# Exploring a minibinder against an SCP2 domain-containing protein

The target is an SCP2 domain-containing protein from Alicyclobacillaceae.

Target sequence: MAKFSSSEDVYNVLGTFFREAATDDQMGPEIQKSKLVIQFTYTDPDSQITIDTTNIADGQYFTVIEGETDKQPDVSLSMKADVANQFWLGKLNLLMALSRRQMVAKGPIPKIMKLLPAITPAYAKYQAYLEQIGRSDLLQV

Starting binder sequence: SREELKEEVDKMLDEAGERLIEFAAELDELREKAAGGDEELEEEVDEILEKANERYQRLVRYLYRQLDQ

Predicted starting complex, target first:
Amino acid sequence: MAKFSSSEDVYNVLGTFFREAATDDQMGPEIQKSKLVIQFTYTDPDSQITIDTTNIADGQYFTVIEGETDKQPDVSLSMKADVANQFWLGKLNLLMALSRRQMVAKGPIPKIMKLLPAITPAYAKYQAYLEQIGRSDLLQV
Amino acid sequence: SREELKEEVDKMLDEAGERLIEFAAELDELREKAAGGDEELEEEVDEILEKANERYQRLVRYLYRQLDQ
């Protein structure tokens, strides 16, 4: 059963979480330093979130764009929204997801792989965040 | 120089990452050849990929930490 009810639900949960990461001093600097534009294209429901390190407002390490954009990504990842949830919970690693075709990637994947250590703190933060916003249903994966 | 060393480390990590992606694809082929349904083999493949991912991340953290000293 798909756990996200609409594209708006994806943006309210994942988009908001990414914007919190954009001000996180533990994770943000390395993501900014990557100089990557990373685009996540989701299905079930259809949605899209782009991480933009090239056009940054004051006070944050990267910009989060929800929905379609003319910004050209360096790396694109396609997956079901439920797969994205599993990833941010720390229950699914990138190599496993790619080999099972749960995620489909375009672009230089090693550049994403080098960011993985910097985002490891996100796993506990995402779990706490889901409880804080009343979405404990997403913890059941 | 430190910049030259940093570029060389980045290149080596890119190459290692590409080889890990190829390794993961080869393991997926092995899984498919076993005709599916071999739950023990699938668990072993998953464990190998999980450990490979963890070791790659540890290597990245270690090398970049050394460059920041």

Every structure and binding effect described here is predicted by computation rather than measured.

## Variant 1: p.Asp46Glu, p.Glu50Phe and p.Gln57Glu

All three mutations lie in the binder's second helix. Asp46 rests against target Met96 and forms a salt bridge with target Arg100, while Glu50 grazes target Asn93. Gln57 contacts target Leu116 and Pro117 and hydrogen-bonds to target Thr120.

Predicted binding is weaker, and the starting sequence remains the working design. The variant cannot be placed reliably on the target, so its contacts are unknown. Disturbing polar interactions at both ends of the helix may be responsible.

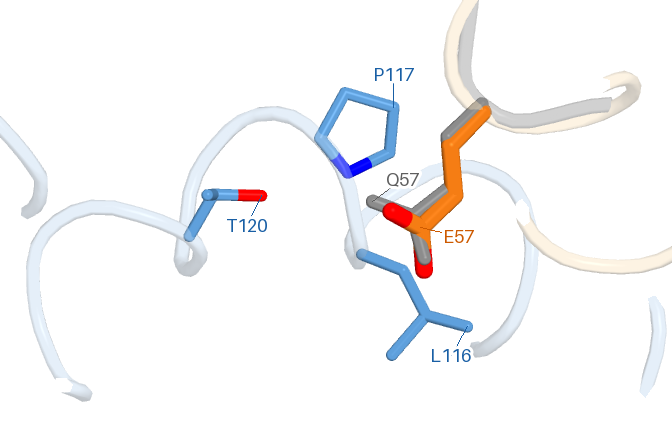
Close-up of p.Gln57Glu, with the old side chain gray, the new one orange, and target Leu116, Pro117 and Thr120 blue. Each close-up shows one of several predicted models, with close polar atoms joined by dashes; the text follows the consensus of the predictions, so the two can differ.

## Variant 2: p.Asp28Glu and p.Arg61Thr

Binder Asp28, in the first helix, touches target Ser99 and pairs with the charge of target Arg101. Binder Arg61, in the second, leans on target Pro117.

Predicted binding is essentially unchanged, and neither mutation is kept. Glu28 still meets Ser99 but loses the salt bridge, and the shorter Thr61 only skims Pro117. These interactions may be expendable, unless the two mutations offset each other.

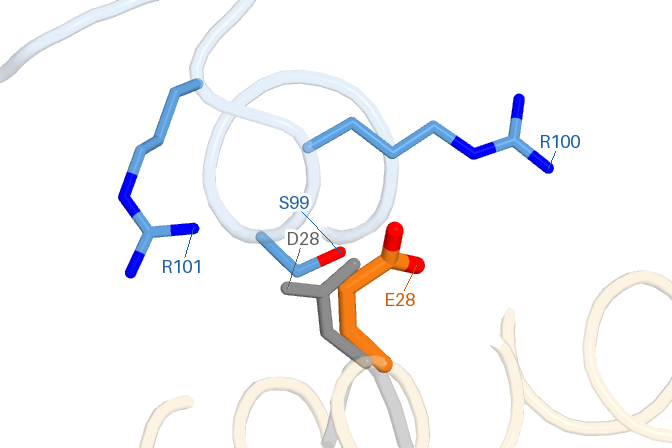
The p.Asp28Glu site with target Ser99, Arg100 and Arg101.

## Variant 3: p.Glu8Arg

This mutation reverses a charge early in the binder's first helix, where Glu8 has no lasting contact with the target.

Predicted affinity rises, and p.Glu8Arg enters the working design. Arg8 makes no steady contact either, so the interface offers no explanation. A better charge balance within the acid-rich binder is one possibility.

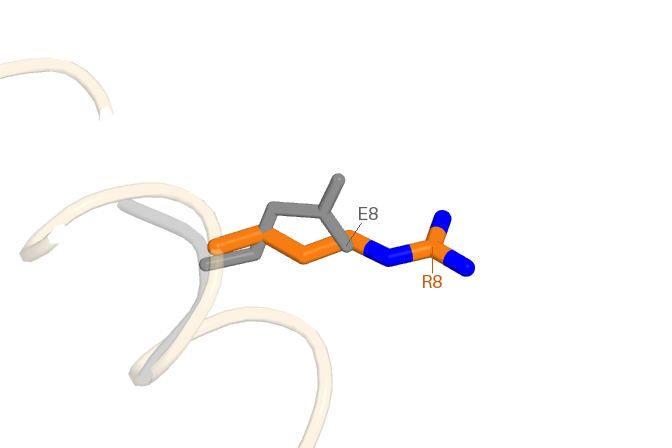
Close-up of p.Glu8Arg, with no target residue near enough to be drawn.

## Variant 4: p.Leu13Asp and p.Arg31Leu

Both positions are in the binder's first helix. Leu13 lies against target Lys114, and Arg31 sits near the like charge of target Arg100.

Predicted binding is much weaker, and the pair is discarded. No dependable bound arrangement emerges. Aspartate might seem a natural partner for lysine, but it removes a nonpolar surface and is a poor helix former. The loss of Arg31 could also contribute.

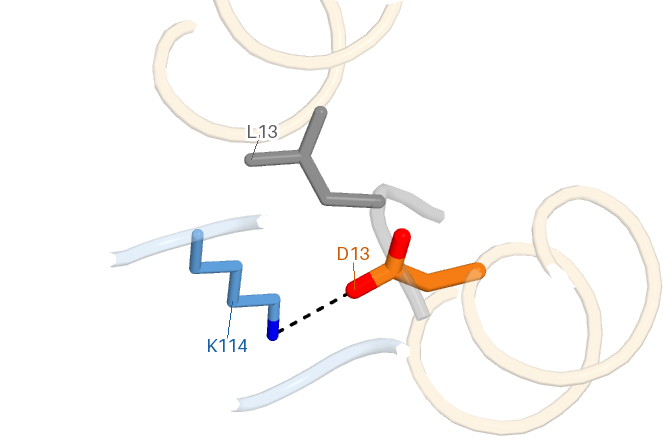
The p.Leu13Asp mutation beside target Lys114.

## Variant 5: p.Glu32Gln and p.Val45Ile

Binder Glu32, late in the first helix, forms a salt bridge with Arg101 in a target loop. Binder Val45, in the second helix, has no persistent target contact.

The variant outperforms the working design in silico, and both mutations are carried forward. Neutral Gln32 rests against Arg101, Ile45 just reaches target Ser99, and binder Arg31 gains a hydrogen bond to that serine. A closer fit around Ser99 may outweigh the lost charge pair, though neither mutation can be credited alone.

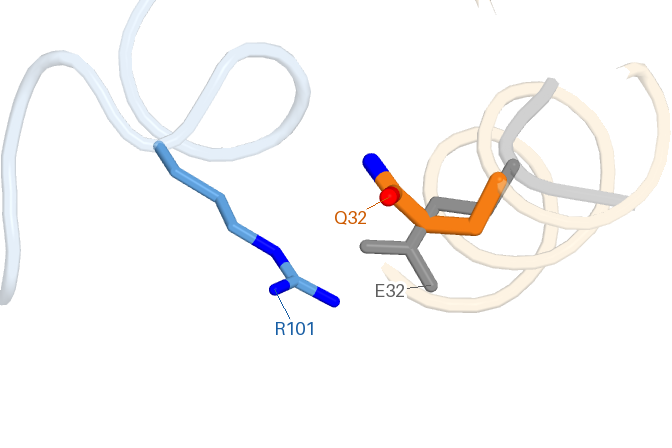
Close-up of p.Glu32Gln with target Arg101.

## Variant 6: p.Glu18Met, p.Ile45Val and p.Asp46Ser

In the binder's first helix, Glu18 touches target Pro110. In the second, Ile45 brushes target Ser99, and Asp46 meets target Met96 and the charge of target Arg100.

Predicted affinity falls sharply, so the working design stands. The modelled complex is too uncertain for its contacts to be read. Serine cannot replace the Asp46 salt bridge, a plausible cost, but two other side chains change with it.

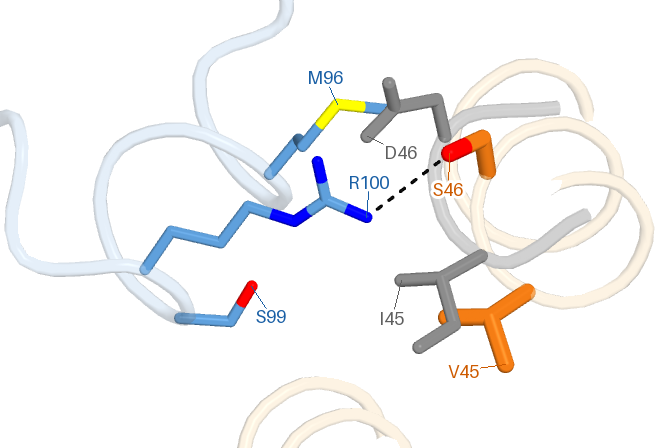
The p.Asp46Ser and p.Ile45Val mutations with target Met96, Ser99 and Arg100.

## Variant 7: p.Asp14Asn

Binder Asp14, in the first helix, sits against target Pro110 and forms a salt bridge with target Lys114. Asparagine is nearly the same shape but uncharged.

Predicted binding is greatly reduced, and Asp14 stays. The variant finds no trustworthy position on the target. Because little changes apart from charge, the pairing with Lys114 probably helps anchor the binder.

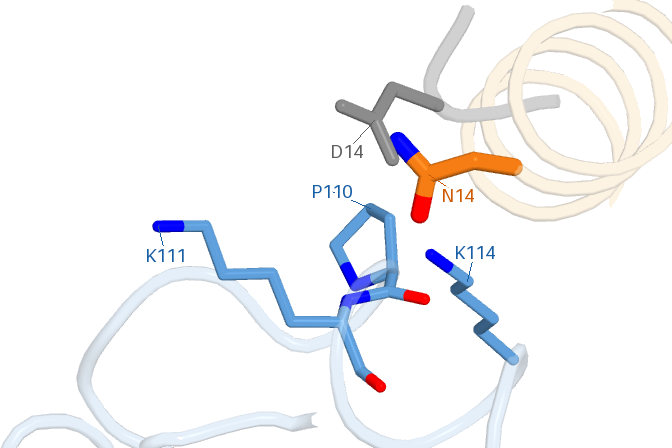
Close-up of p.Asp14Asn with target Pro110, Lys111 and Lys114.

## Variant 8: p.Glu18Leu, p.Ile21Met and p.Glu50Leu

In the binder's first helix, Glu18 contacts target Pro110, and Ile21 nestles among target Ile109, Pro110 and Met113. Binder Glu50, in the second helix, lightly touches target Asn93 and Met96.

This variant underperforms badly in silico and is dropped. How it would dock is unresolved. Flexible methionine may fit the nonpolar patch less well than branched isoleucine, and the two leucines may occupy sites better suited to polar groups.

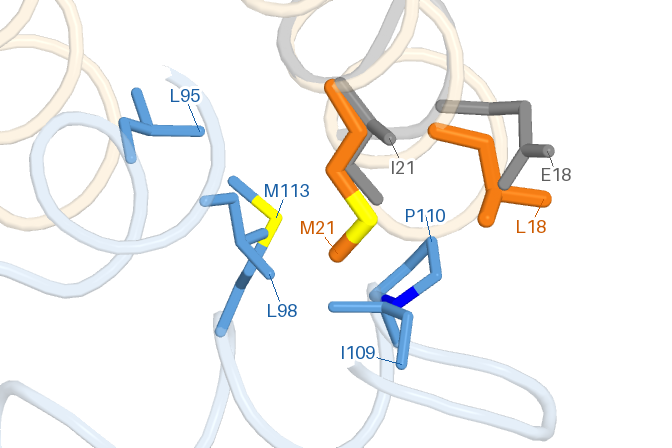
The p.Ile21Met and p.Glu18Leu mutations overlaid on the earlier complex, with target Leu95, Leu98, Ile109, Pro110 and Met113.

## Variant 9: p.Ile21Thr and p.Gln57Asn

Both mutations shorten a binder side chain. Ile21, in the first helix, engages target Ile109, Pro110 and Met113, while Gln57, in the second, lies over target Leu116 and Pro117.

Predicted binding is far weaker, and both are rejected. Thr21 only skims target Leu95, Ile109 and Met113, and Asn57 keeps Pro117 but loses Leu116. Binder Asp14 and Tyr56 gain packing against target Lys114, and binder Arg61 hydrogen-bonds to target Thr120. These additions apparently cannot make up for thinner nonpolar contact.

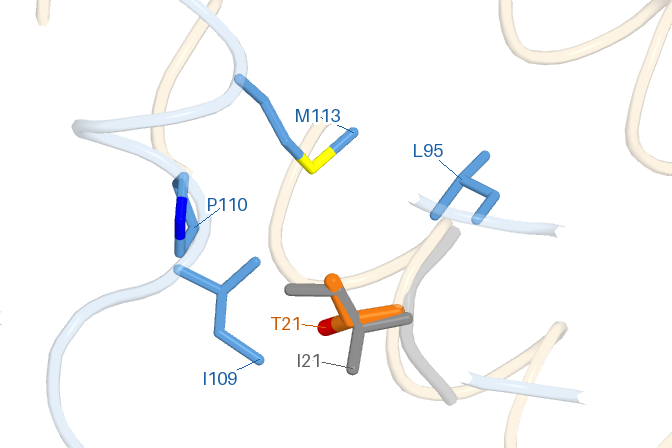
Close-up of p.Ile21Thr with target Leu95, Ile109, Pro110 and Met113.

## Variant 10: p.Ile21Leu, p.Arg31Tyr and p.Arg61His

Binder Ile21 covers target Ile109, Pro110 and Met113. Further along the first helix, Arg31 hydrogen-bonds to target Ser99 and rests against target Arg100. On the binder's second helix, Arg61 touches target Pro117.

Predicted affinity drops steeply, leaving the working design as it is. No credible binding mode is found. Leucine matches isoleucine in size but branches differently, so shape may matter at position 21, although replacing either arginine could also be costly.

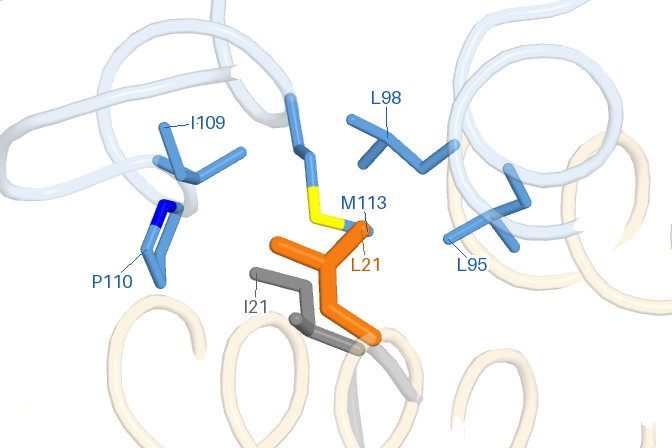
The p.Ile21Leu mutation superimposed on the earlier complex, with target Leu95, Leu98, Ile109, Pro110 and Met113.

## Variant 11: p.Leu20Glu

Binder Leu20, in the first helix, touches two nonpolar target residues, Leu95 and Met113. The mutation puts an acid in its place.

Predicted binding is improved, and Glu20 joins the working design. It keeps the Leu95 contact and gives up Met113, while binder Asp28 gains a backbone-mediated hydrogen bond with target Ser99. Glu20 has no charged partner on the target, so the benefit may come from removing leucine and letting the helix settle differently.

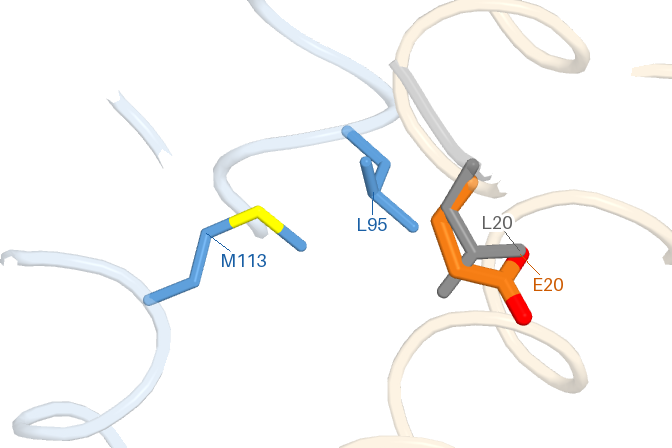
Close-up of p.Leu20Glu with target Leu95 and Met113.

## Variant 12: p.Ala16Glu and p.Glu20Ala

These mutations move an acid one turn back along the binder's first helix. Ala16 has no regular target contact, and Glu20 lies against target Leu95.

Predicted affinity holds about level, and the variant is not adopted. Glu16 stays clear of the target and Ala20 still reaches Leu95, though the backbone-mediated bond between binder Asp28 and target Ser99 disappears. Position 20 seems not to need a charge, unless Glu16 compensates, and that bond is unlikely to explain the previous gain by itself.

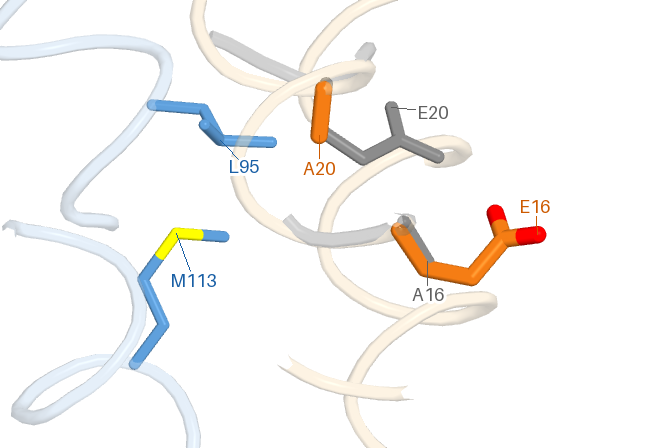
The p.Glu20Ala and p.Ala16Glu mutations with target Leu95 and Met113.

## Variant 13: p.Tyr56Phe

Binder Tyr56, in the second helix, rests on target Met113. The mutation removes only its hydroxyl group.

Predicted binding is reduced, so tyrosine is retained. Phe56 touches both Met113 and target Lys114, and binder Glu20 now reaches Met113 too. These added contacts do not explain the decline, but the hydroxyl may help position the ring or suit partly exposed surroundings.

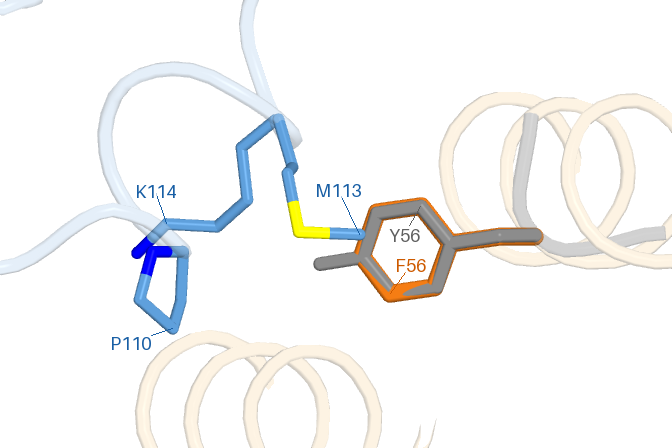
Close-up of p.Tyr56Phe with target Pro110, Met113 and Lys114.

## Variant 14: p.Glu18Asp and p.Ala24Glu

On the binder's first helix, Glu18 touches target Pro110, and Ala24 shares a backbone-mediated hydrogen bond with target Ser99.

Predicted binding is much weaker, and neither mutation is kept. The binder docks differently, with Asp18 forming a salt bridge to target Lys114 and Glu24 another to target Lys111. Glutamate may be too large for alanine's close approach, and the new charge pairs seem a poor exchange for the original fit.

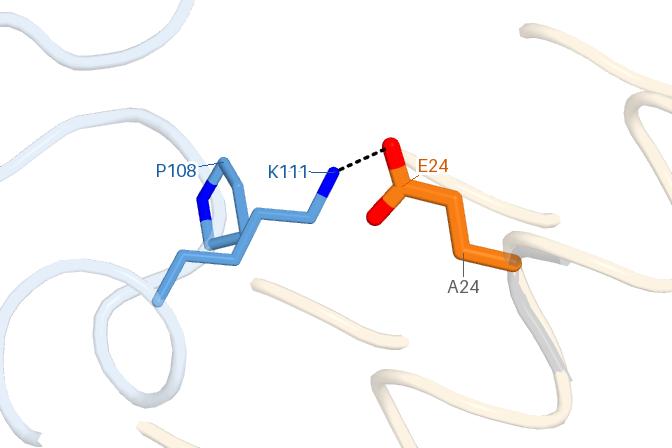
Close-up of p.Ala24Glu with the two binders superimposed, showing target Pro108 and Lys111.

## Variant 15: p.Tyr64Phe

Binder Tyr64, near the end of the second helix, makes glancing contact with target Glu30 and Lys114.

The variant underperforms in silico, and Tyr64 remains. Phe64 grazes only Lys114, while the distant binder residues Asp28 and Arg31 lose backbone-mediated hydrogen bonds with target Ser99. The hydroxyl may suit its charged neighbors and help set the angle of the whole binder.

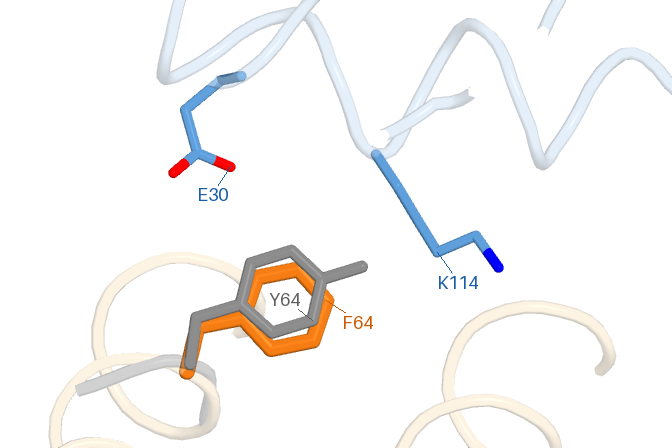
The p.Tyr64Phe mutation with target Glu30 and Lys114.

## Variant 16: p.Asp14Gly, p.Asn53Val and p.Arg61Val

Binder Asp14, in the first helix, contacts target Pro110 and pairs with target Lys114. In the binder's second helix, Asn53 meets target Asn93, and Arg61 meets target Pro117.

Predicted affinity falls a long way, and the variant is set aside. Gly14 scarcely reaches Pro110, Val53 lies against target Leu95 and Met96, and Val61 keeps Pro117.

The binder also slides. Its Leu13 trades target Lys114 for Pro110, its Ile21 gains target Leu95 and Leu98, and its Glu18 and Glu20 lose their contacts with Pro110 and Leu95. As with p.Asp14Asn, the missing salt bridge is a likely contributor.

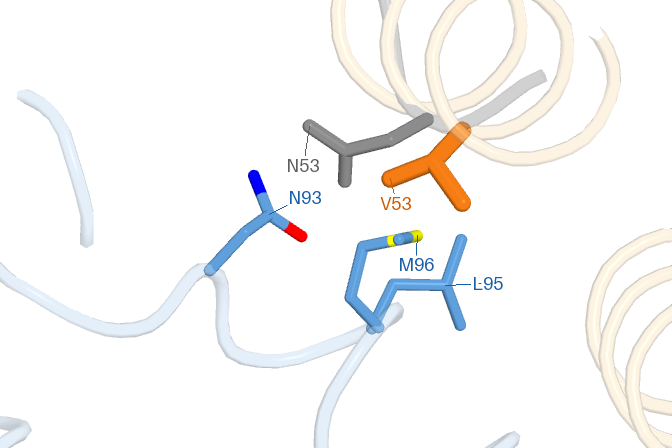
Close-up of p.Asn53Val with the two binders superimposed, showing target Asn93, Leu95 and Met96.

## Variant 17: p.Gly17Ala, p.Glu40Lys and p.Glu50Gln

Binder Gly17, in the first helix, only just meets target Pro110 and Met113. In the binder's second helix, Glu40 has no steady target contact, and Glu50 grazes target Asn93 and Met96.

Predicted binding is stronger, and all three mutations pass into the working design. Ala17 sits firmly against Pro110 and Met113, Gln50 hydrogen-bonds to Asn93 and rests on Met96, and Lys40 stays out of contact. Binder Ala24 and Tyr56 gain contacts with target Leu95 and Lys114, respectively, and binder Gln57 regains its hydrogen bond to target Thr120.

Alanine plausibly fills a small gap and steadies the helix, while glutamine's amide can both donate and accept hydrogen bonds. Their separate contributions are unknown.

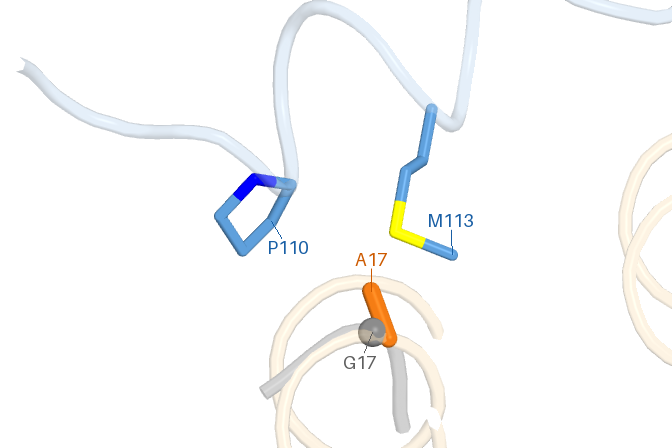
Close-up of p.Gly17Ala with target Pro110 and Met113.

## The resulting design

Variant 17 is the best design overall, with a confidently modelled interface and far stronger predicted binding than the start. It carries p.Glu8Arg, p.Gly17Ala, p.Leu20Glu, p.Glu32Gln, p.Glu40Lys, p.Val45Ile and p.Glu50Gln.

Final binder sequence: SREELKERVDKMLDEAAEREIEFAAELDELRQKAAGGDEKLEEEIDEILQKANERYQRLVRYLYRQLDQ

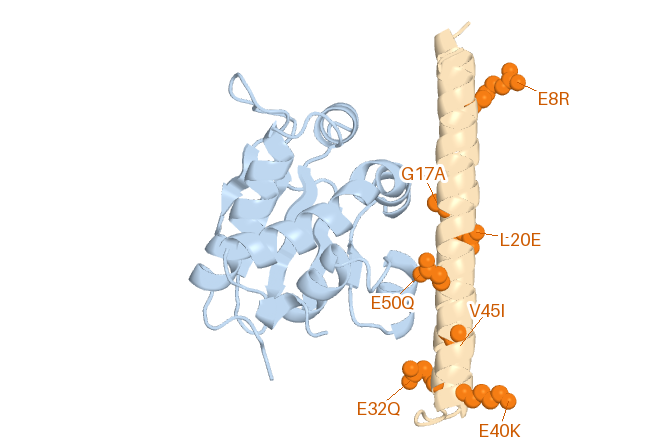
The whole final complex, with the target pale blue, the binder pale orange, and side chains that differ from the start as orange spheres.

## What this target wants from a binder

The predictions favor a closely fitted nonpolar center over target Leu95, Ile109, Pro110 and Met113. The binder supplies it with branched Ile21, small alanines at 17 and 24, and Leu49 and Tyr56 from the second helix. Every variant replacing Ile21 has much weaker predicted binding, although each carries other mutations too. Position 20 accepts glutamate or alanine and does not need leucine.

Around that center, the predictions favor specific polar partners. The clearest is binder Asp14 opposite target Lys114, with binder Leu13 alongside. Evidence from combined mutations also supports binder Asp46 opposite target Arg100, Arg31 at target Ser99, Gln50 at target Asn93, and Gln57 across target Leu116, Pro117 and Thr120. Salt bridges to target Arg101 appear more negotiable.

The predictions argue against neutralizing binder Asp14 or removing the hydroxyl of Tyr56 or Tyr64 and, less directly, against enlarging Ala24 or making Glu18 nonpolar. Extra contacts and salt bridges do not guarantee higher predicted affinity, particularly when they come with a displaced binder.